# A minibinder on the strand edge of a pterin synthase

The binder covers an exposed strand of its target, the loop leading into that strand, and a neighboring loop and helix that carry aromatic and acidic side chains. The target is 6-carboxy-5,6,7,8-tetrahydropterin synthase from unclassified Acidobacteriota, possibly just one domain of it. Every structure and binding outcome here comes from computation, not experiment.

Target sequence: MKMVFPICFSRKPRLKNSFFVTASIPCKVVYREEKQLKGNRFSLVVTLSSEELDKDGFVVDFDPVQQVLENLRNRLESEPLNQLTGEPFSMKSLLYFIHQQLDESIKTPHIIQKVYLEGDREGFGLEVI

Starting binder, 74 residues: NLPPDEYGNPPFTQEFVLVEPLSDEEVDEIIADRLRRIRKRLRPDRVVVDVRAEKIEGGYVVKIPFYPYRRKPQ

Predicted structure:
Amino acid sequence: MKMVFPICFSRKPRLKNSFFVTASIPCKVVYREEKQLKGNRFSLVVTLSSEELDKDGFVVDFDPVQQVLENLRNRLESEPLNQLTGEPFSMKSLLYFIHQQLDESIKTPHIIQKVYLEGDREGFGLEVI
Amino acid sequence: NLPPDEYGNPPFTQEFVLVEPLSDEEVDEIIADRLRRIRKRLRPDRVVVDVRAEKIEGGYVVKIPFYPYRRKPQ
């Protein structure tokens, strides 16, 4: 499993405009634990950044992004995560898997700025600083 | 925080962090232009009116929520 932590210099003051889009989708992950099939519900929240706007003034074409999110949602609820990753289930393994899938599916020049998993009581996420 | 629509689609939110010395009027023009572009692509009932523009040190943050209406949830 690869976690992409780009070397980030964003802690300096911004010198030019920044453009972001945030999308969310309710999800359910399934996994095996002690030979039982279990599941957790969460809201997947993704923020993308781009250096420029498209011809229509959007950060990104939202149709492909919505399709990527829907495909990921379907996969997470259909295939035990342990089988997809080869690792025991954890919220970290789920987050890394989601990030990798988004990174493979979303074309440059978009940067995955933030991936956040929001449950009923607590959230867990990664952010590029 | 806006709810999912009647098809279960959550809103997308565009965020522009503008670091130029813009007047309030210039920001209003940006918002109007962005709403016009969204309205060209989406049905009128998908254009959200809860647009936020917040002045920050050295600029503005503009948040524009909208509902993509072109898809039903799976």

The binder's first strand pairs, backbone to backbone, with the target strand running from S18 to P26. Its helix and third strand lie against target F58 and F62. Each variant is made from the working design, the best so far, and edit positions always refer to the binder.

## The middle of the paired strand

We begin with Q to V at position 14. The glutamine packs against target V21 and F58 and hydrogen-bonds to the backbone of target V59. Benchmarked against the working design, this variant ranks far lower for predicted binding. No reliable pose emerges. Valine cannot make that side-chain hydrogen bond, which may matter in this particular background.

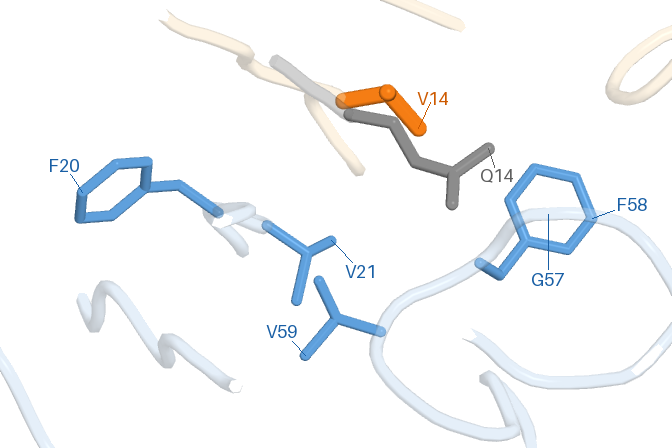
Q to V at position 14 near target V21, F58 and V59, with the old side chain gray, the new one orange and target residues blue. Each close-up shows one of several predicted models, with close polar atoms joined by dashes; only those that persist from model to model count as bonds in the text.

The next edit is Q to W at position 14, replacing the same glutamine and its bond to target V59. Applied to the working design, it strongly disfavors predicted binding. The model cannot place the binder with confidence, perhaps because the bulky ring crowds the space between target V21 and F58.

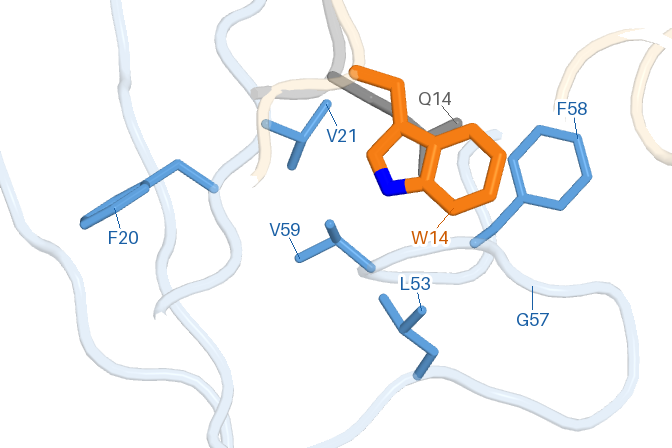
Q to W at position 14, laid onto the earlier design's pose, with target V21, F58 and V59.

Now take F to M at position 12 with P to S at position 68. Binder F12 sits among target V21, A23, F62, V65 and Q66, and binder P68 touches target F62. The complex is predicted to bind far less tightly than the working design, and its geometry is uncertain. Both edits remove a ring from the same greasy patch, so either could be responsible.

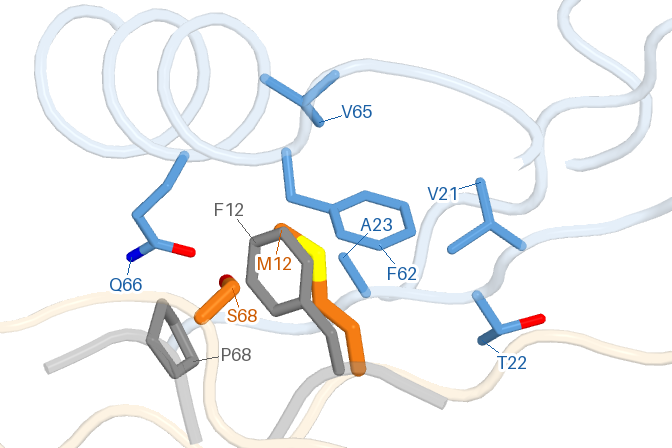
F to M at position 12 and P to S at position 68, with target V21, A23, F62 and V65.

Consider E to W at position 15, where the glutamate pairs its backbone with target F20 and packs against it. The computed result is a loss relative to the working design. Tryptophan keeps both contacts and adds a hydrogen bond to target T22, but binder V17 stops packing on target F20, and binder V19 on target N17. The large ring may gain its contact at its neighbors' expense.

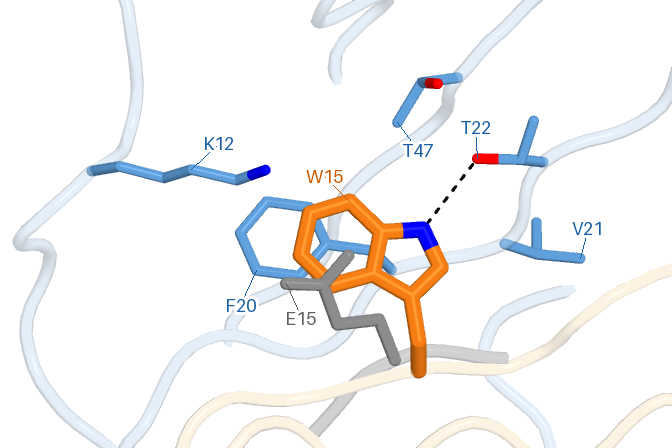
E to W at position 15, with target F20, V21 and T22.

## The strand and its flanking loops

This variant combines V to H at position 19 with R to V at position 46, both in loops. Binder V19 packs against target R14, K16 and N17 and makes a backbone hydrogen bond to N17; binder R46 has no stable contact. Against the working design, it ranks higher for predicted binding, and both edits are carried forward. The histidine keeps the backbone bond and packs on target L15 and K16, while the new valine stays off the target. Binder Y69 also gains a hydrogen bond to target D63. Histidine may suit this largely polar loop, though neither edit is tested alone.

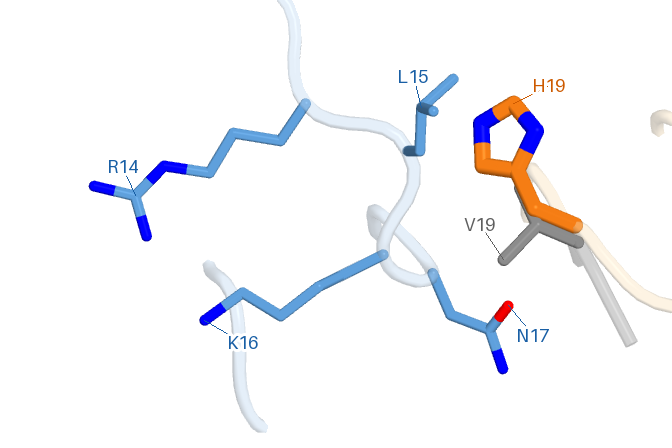
V to H at position 19, with target R14, L15, K16 and N17.

Next come T to S at position 13 and E to N at position 15. The old residues pair their backbones with target T22 and F20, respectively, and the glutamate also packs on F20. Together the edits strongly disfavor predicted binding, leaving no dependable pose. Serine and asparagine favor strands less than the residues they replace, which could loosen the pairing.

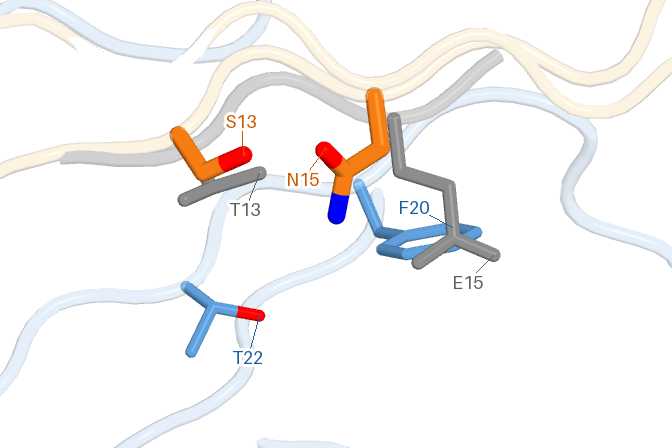
T to S at position 13 and E to N at position 15, with target F20 and T22.

Another variant has F to A at position 12 and Y to W at position 69. Binder F12 fills the patch between the target's strand and helix, while binder Y69 hydrogen-bonds to target D63 and packs on Q66. The modelled complex binds far less tightly than the working design and has no well-defined arrangement. Alanine probably leaves a cavity, and tryptophan lacks tyrosine's hydroxyl; the two effects cannot be separated.

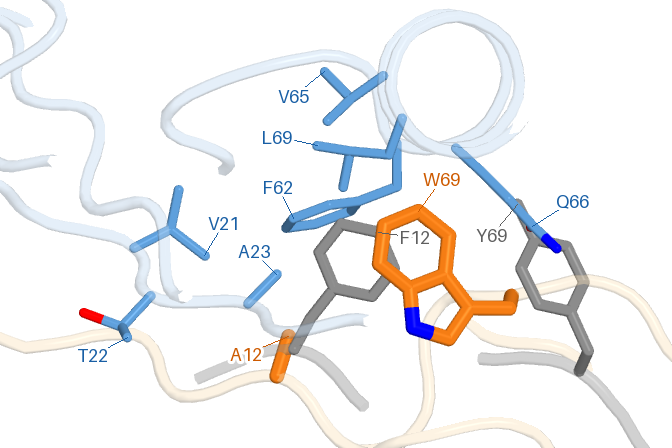
F to A at position 12 and Y to W at position 69, with target V21, F62, V65 and Q66.

Four edits arrive together: F to M at position 12, Q to K at position 14, E to D at position 20 and I to L at position 38. Binder F12 occupies its patch, and Q14 bonds to target V59 and packs on F62. Binder E20 hydrogen-bonds to target N17, and the helix residue I38 rests on target F58. The predicted result is a large loss, with no trustworthy pose. Removing the aromatic ring is again a suspect, as is putting a charge among hydrophobic residues.

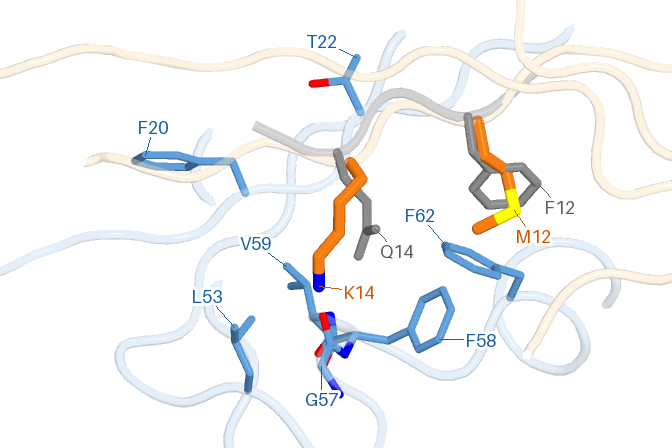
F to M at position 12 and Q to K at position 14, laid onto the earlier design's pose, with target F58, V59 and F62.

At the start of the strand comes P to L at position 11. The proline only grazes target T22, A23 and S24. Benchmarked against the working design, the variant ranks higher for predicted binding and replaces it. The leucine forms a backbone hydrogen bond with target S24. Nearby, binder G8 bonds to target R73 and binder P10 packs on target I25. Farther along, binder Q14 gains packing on target V59, while binder H19 loses target K16. Proline has no backbone NH to donate, so replacing it plausibly lets the strand pairing extend.

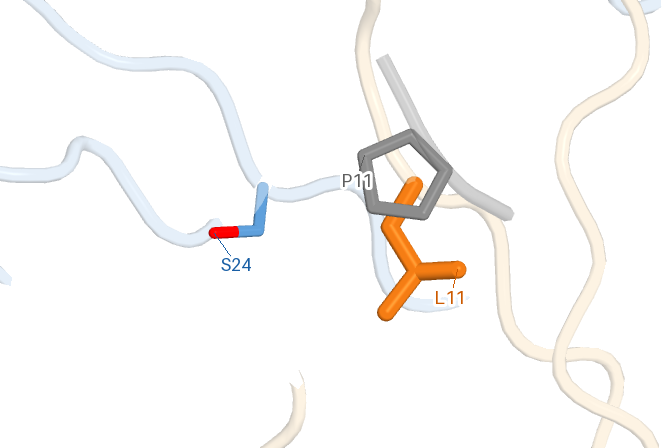
P to L at position 11, with target S24.

## Around target F58 and F62

Here Q to V at position 14 is paired with V to I at position 61. The glutamine bonds to the backbone of target V59 and packs on V59 and F62; binder V61, in the third strand, makes no lasting contact. Applied to the working design, the pair disfavors predicted binding. The new valine touches only target F62, and the isoleucine stays clear. Binder R34 gains contacts with target D56 and G57, and binder H19 with target K16. However, binder F16 leaves target L53, binder V17 leaves target F20, and binder R41 loses its salt bridge to target D61. The losses appear to outweigh the gains.

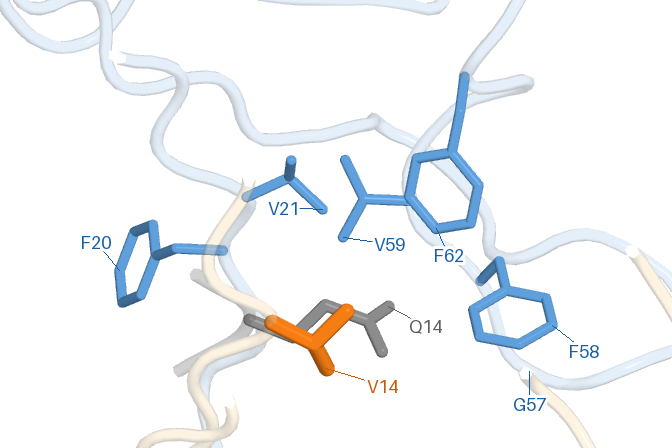
Q to V at position 14, with target F58, V59 and F62.

The following variant carries P to I at position 4, P to A at position 10, L to I at position 11 and F to N at position 12. Both prolines pack on target I25, with the first also touching P26 and the second Q66. Binder L11 pairs with target S24, and F12 sits in its patch. The complex is expected to bind far less tightly than the working design, and no clear pose is found. A polar asparagine seems ill suited to that patch, though the other edits may contribute.

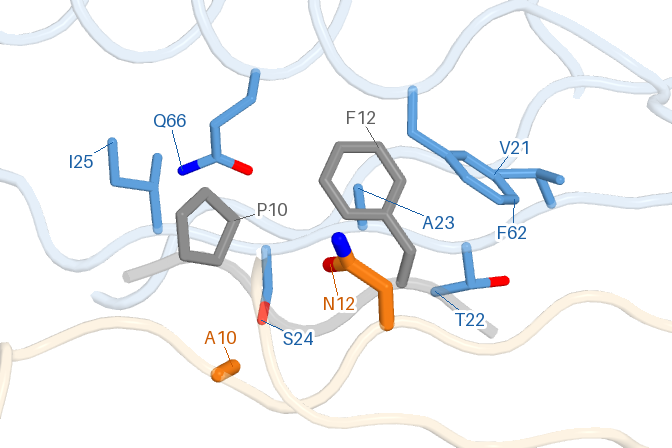
P to A at position 10 and F to N at position 12, with target V21, I25, F62 and Q66.

Now Q to V at position 14 accompanies L to F at position 42. The glutamine contacts target V59 and F62, while the leucine, in the binder's helix, has no persistent contact at this stage. The computed result is a large loss relative to the working design. The phenylalanine reaches target F62, but the binder shifts and the valine hardly meets the target. Binder R34 finds target F19, while binder F16, V17 and H19 each lose packing. The added bulk may push the strand out of place.

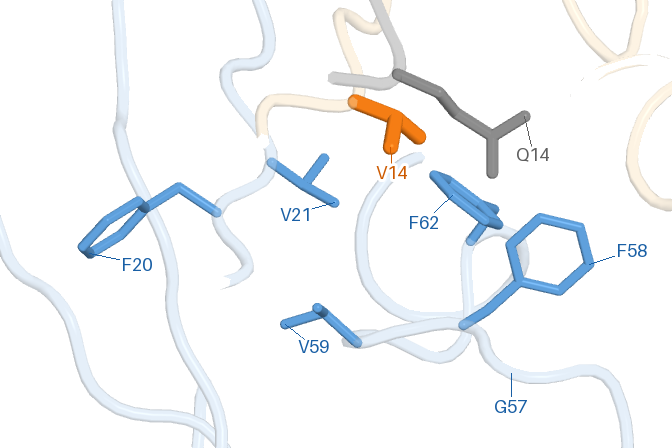
Q to V at position 14, with target F20, V21 and F62.

The edit L to F at position 42 is then made alone, replacing the same uninvolved leucine. Against the working design, it ranks far lower for predicted binding. The ring packs on target F58 and F62, and binder R41 trades its salt bridge with target D56 for one with D63. This edit is enough to do the damage, possibly by disturbing how the helix sits, so added contact need not mean better fit.

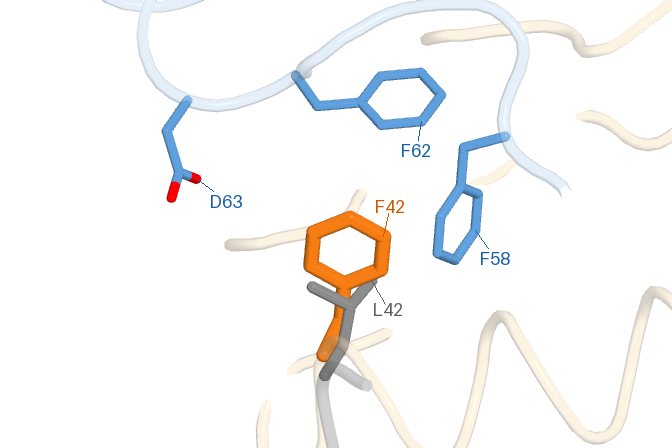
L to F at position 42, with target F58, F62 and D63.

Another set comprises Y to E at position 7, Q to V at position 14, F to A at position 16 and D to E at position 24. Binder Y7 and D24 have no stable contacts, Q14 touches target V59 and F62, and F16 packs on target F19 and L53. Applied to the working design, the set favors predicted binding, and all four edits are kept.

The valine packs on target F62 and the alanine on target F19, while neither glutamate engages. Binder L18 gains target F19, and binder R34 reaches target D56 and G57. Binder V17 loses packing on target S18, and binder R41 its bridge to target D61. Every earlier variant with valine at position 14 fares worse, so context seems decisive. Perhaps the smaller residue at position 16 lets the strand settle, but no edit can be credited individually.

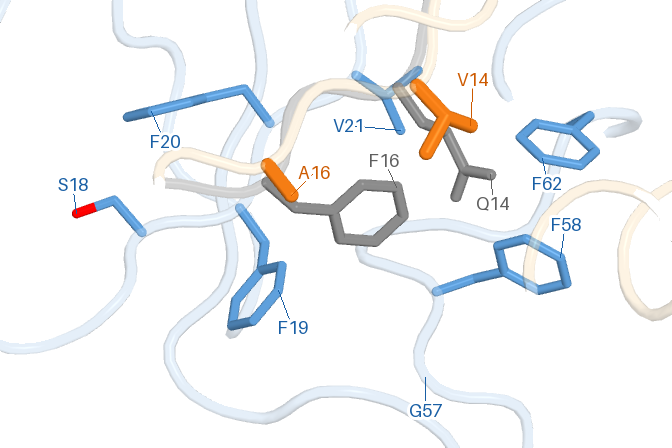
Q to V at position 14 and F to A at position 16, with target F19, F58 and F62.

## The contacts surrounding the strand

We turn to F to I at position 12, L to W at position 18, R to K at position 37 and F to S at position 66. Binder F12 fills its patch, and L18 packs on target N17 and F19. Binder R37 bonds to the backbone of target D56 and packs on F58, while binder F66, in the third strand, packs on target F62. The complex is predicted to bind far less tightly than the working design, without a credible pose. Losing two rings beside target F62 is a likely contributor.

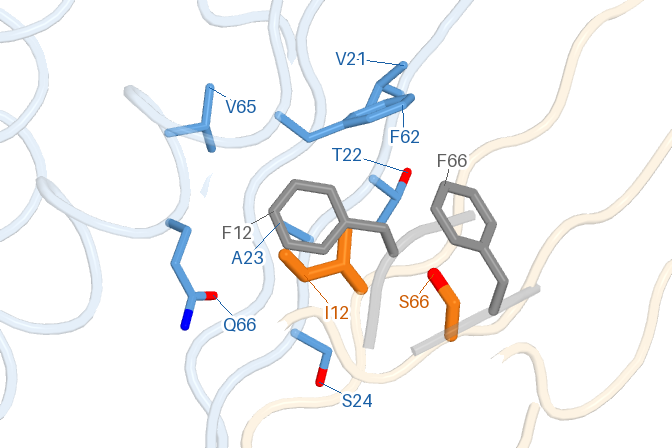
F to I at position 12 and F to S at position 66, laid onto the earlier design's pose, with target V21, F62 and V65.

Next are N to Q at position 9 and Y to D at position 69. The asparagine just brushes target S24 and P26. The tyrosine packs on target F62, D63 and Q66 and hydrogen-bonds to the first two. The predicted result is a large loss, and the binder's placement is unresolved. Aspartate would give up the ring and bring a negative charge near target D63, making it the likelier cause.

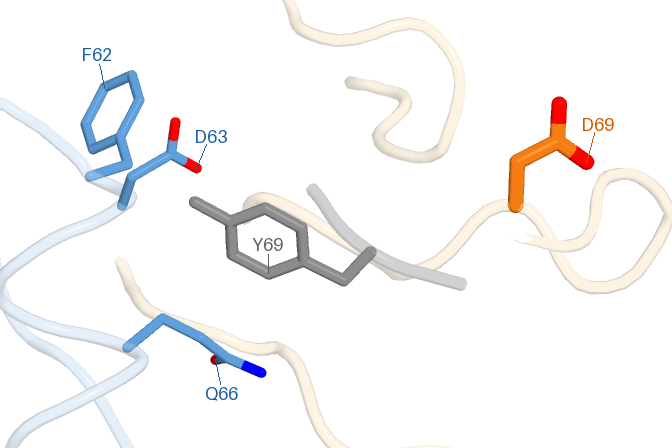
Y to D at position 69, laid onto the earlier design's pose, with target F62, D63 and Q66.

A further variant has P to F at position 10, L to D at position 11, V to A at position 17 and F to D at position 66. Binder P10 packs on target I25, L11 and V17 pair with target S24 and S18, and binder F66 packs on target F62. Benchmarked against the working design, it ranks far lower for predicted binding, with no convincing pose. Aspartate is a poor strand former and a poor partner for an aromatic ring, which may explain part of the drop.

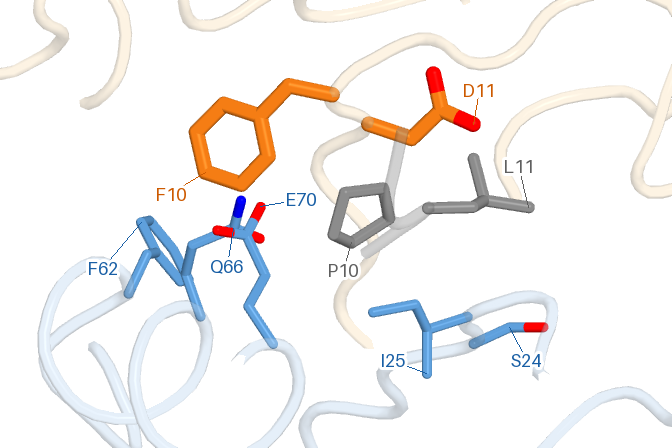
P to F at position 10 and L to D at position 11, laid onto the earlier design's pose, with target S24, I25 and F62.

## The whole interface

The best design overall carries E7, L11, V14, A16, H19, E24 and V46. It ranks far above the start for predicted binding, and its interface is modelled with confidence.

Final binder: NLPPDEEGNPLFTVEAVLHEPLSEEEVDEIIADRLRRIRKRLRPDVVVVDVRAEKIEGGYVVKIPFYPYRRKPQ

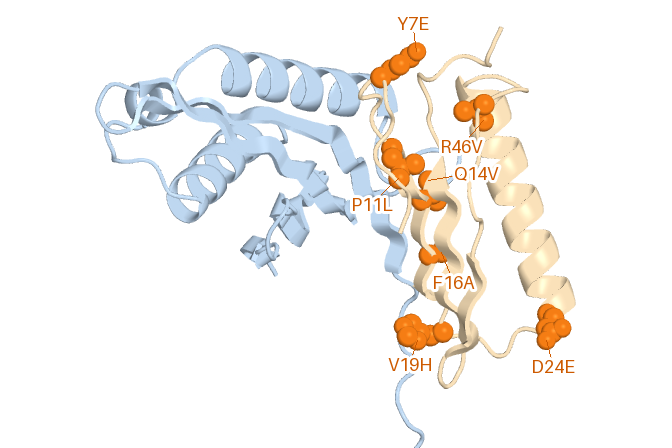
The final complex, with the target pale blue, the binder pale orange and the side chains that differ from the start as orange spheres.

The predictions favor a continuous binder strand whose positions 11, 13, 15 and 17 pair with target S24, T22, F20 and S18. These positions suit strand-compatible residues, with leucine preferred to proline at 11. Binder H19 and E20 continue the contact onto target N17.

They also favor a hydrophobic cluster around target F58 and F62, built from binder F12, I38, L42 and F66, with Y69 adding a hydrogen bond to target D63. Every variant lacking F12 or Y69 fares far worse, although each carries other edits too. On the binder's helix, R34, R37 and R41 suit the acidic loop around target D54 and D56, offering backbone hydrogen bonds and salt bridges.

The predictions argue against extra bulk, namely tryptophan at 14 or 15 and phenylalanine at 42, and less directly against acidic residues at 66 and 69. Position 14 depends on its surroundings: glutamine is favored in the earlier designs, and valine only in the combination that includes alanine at 16.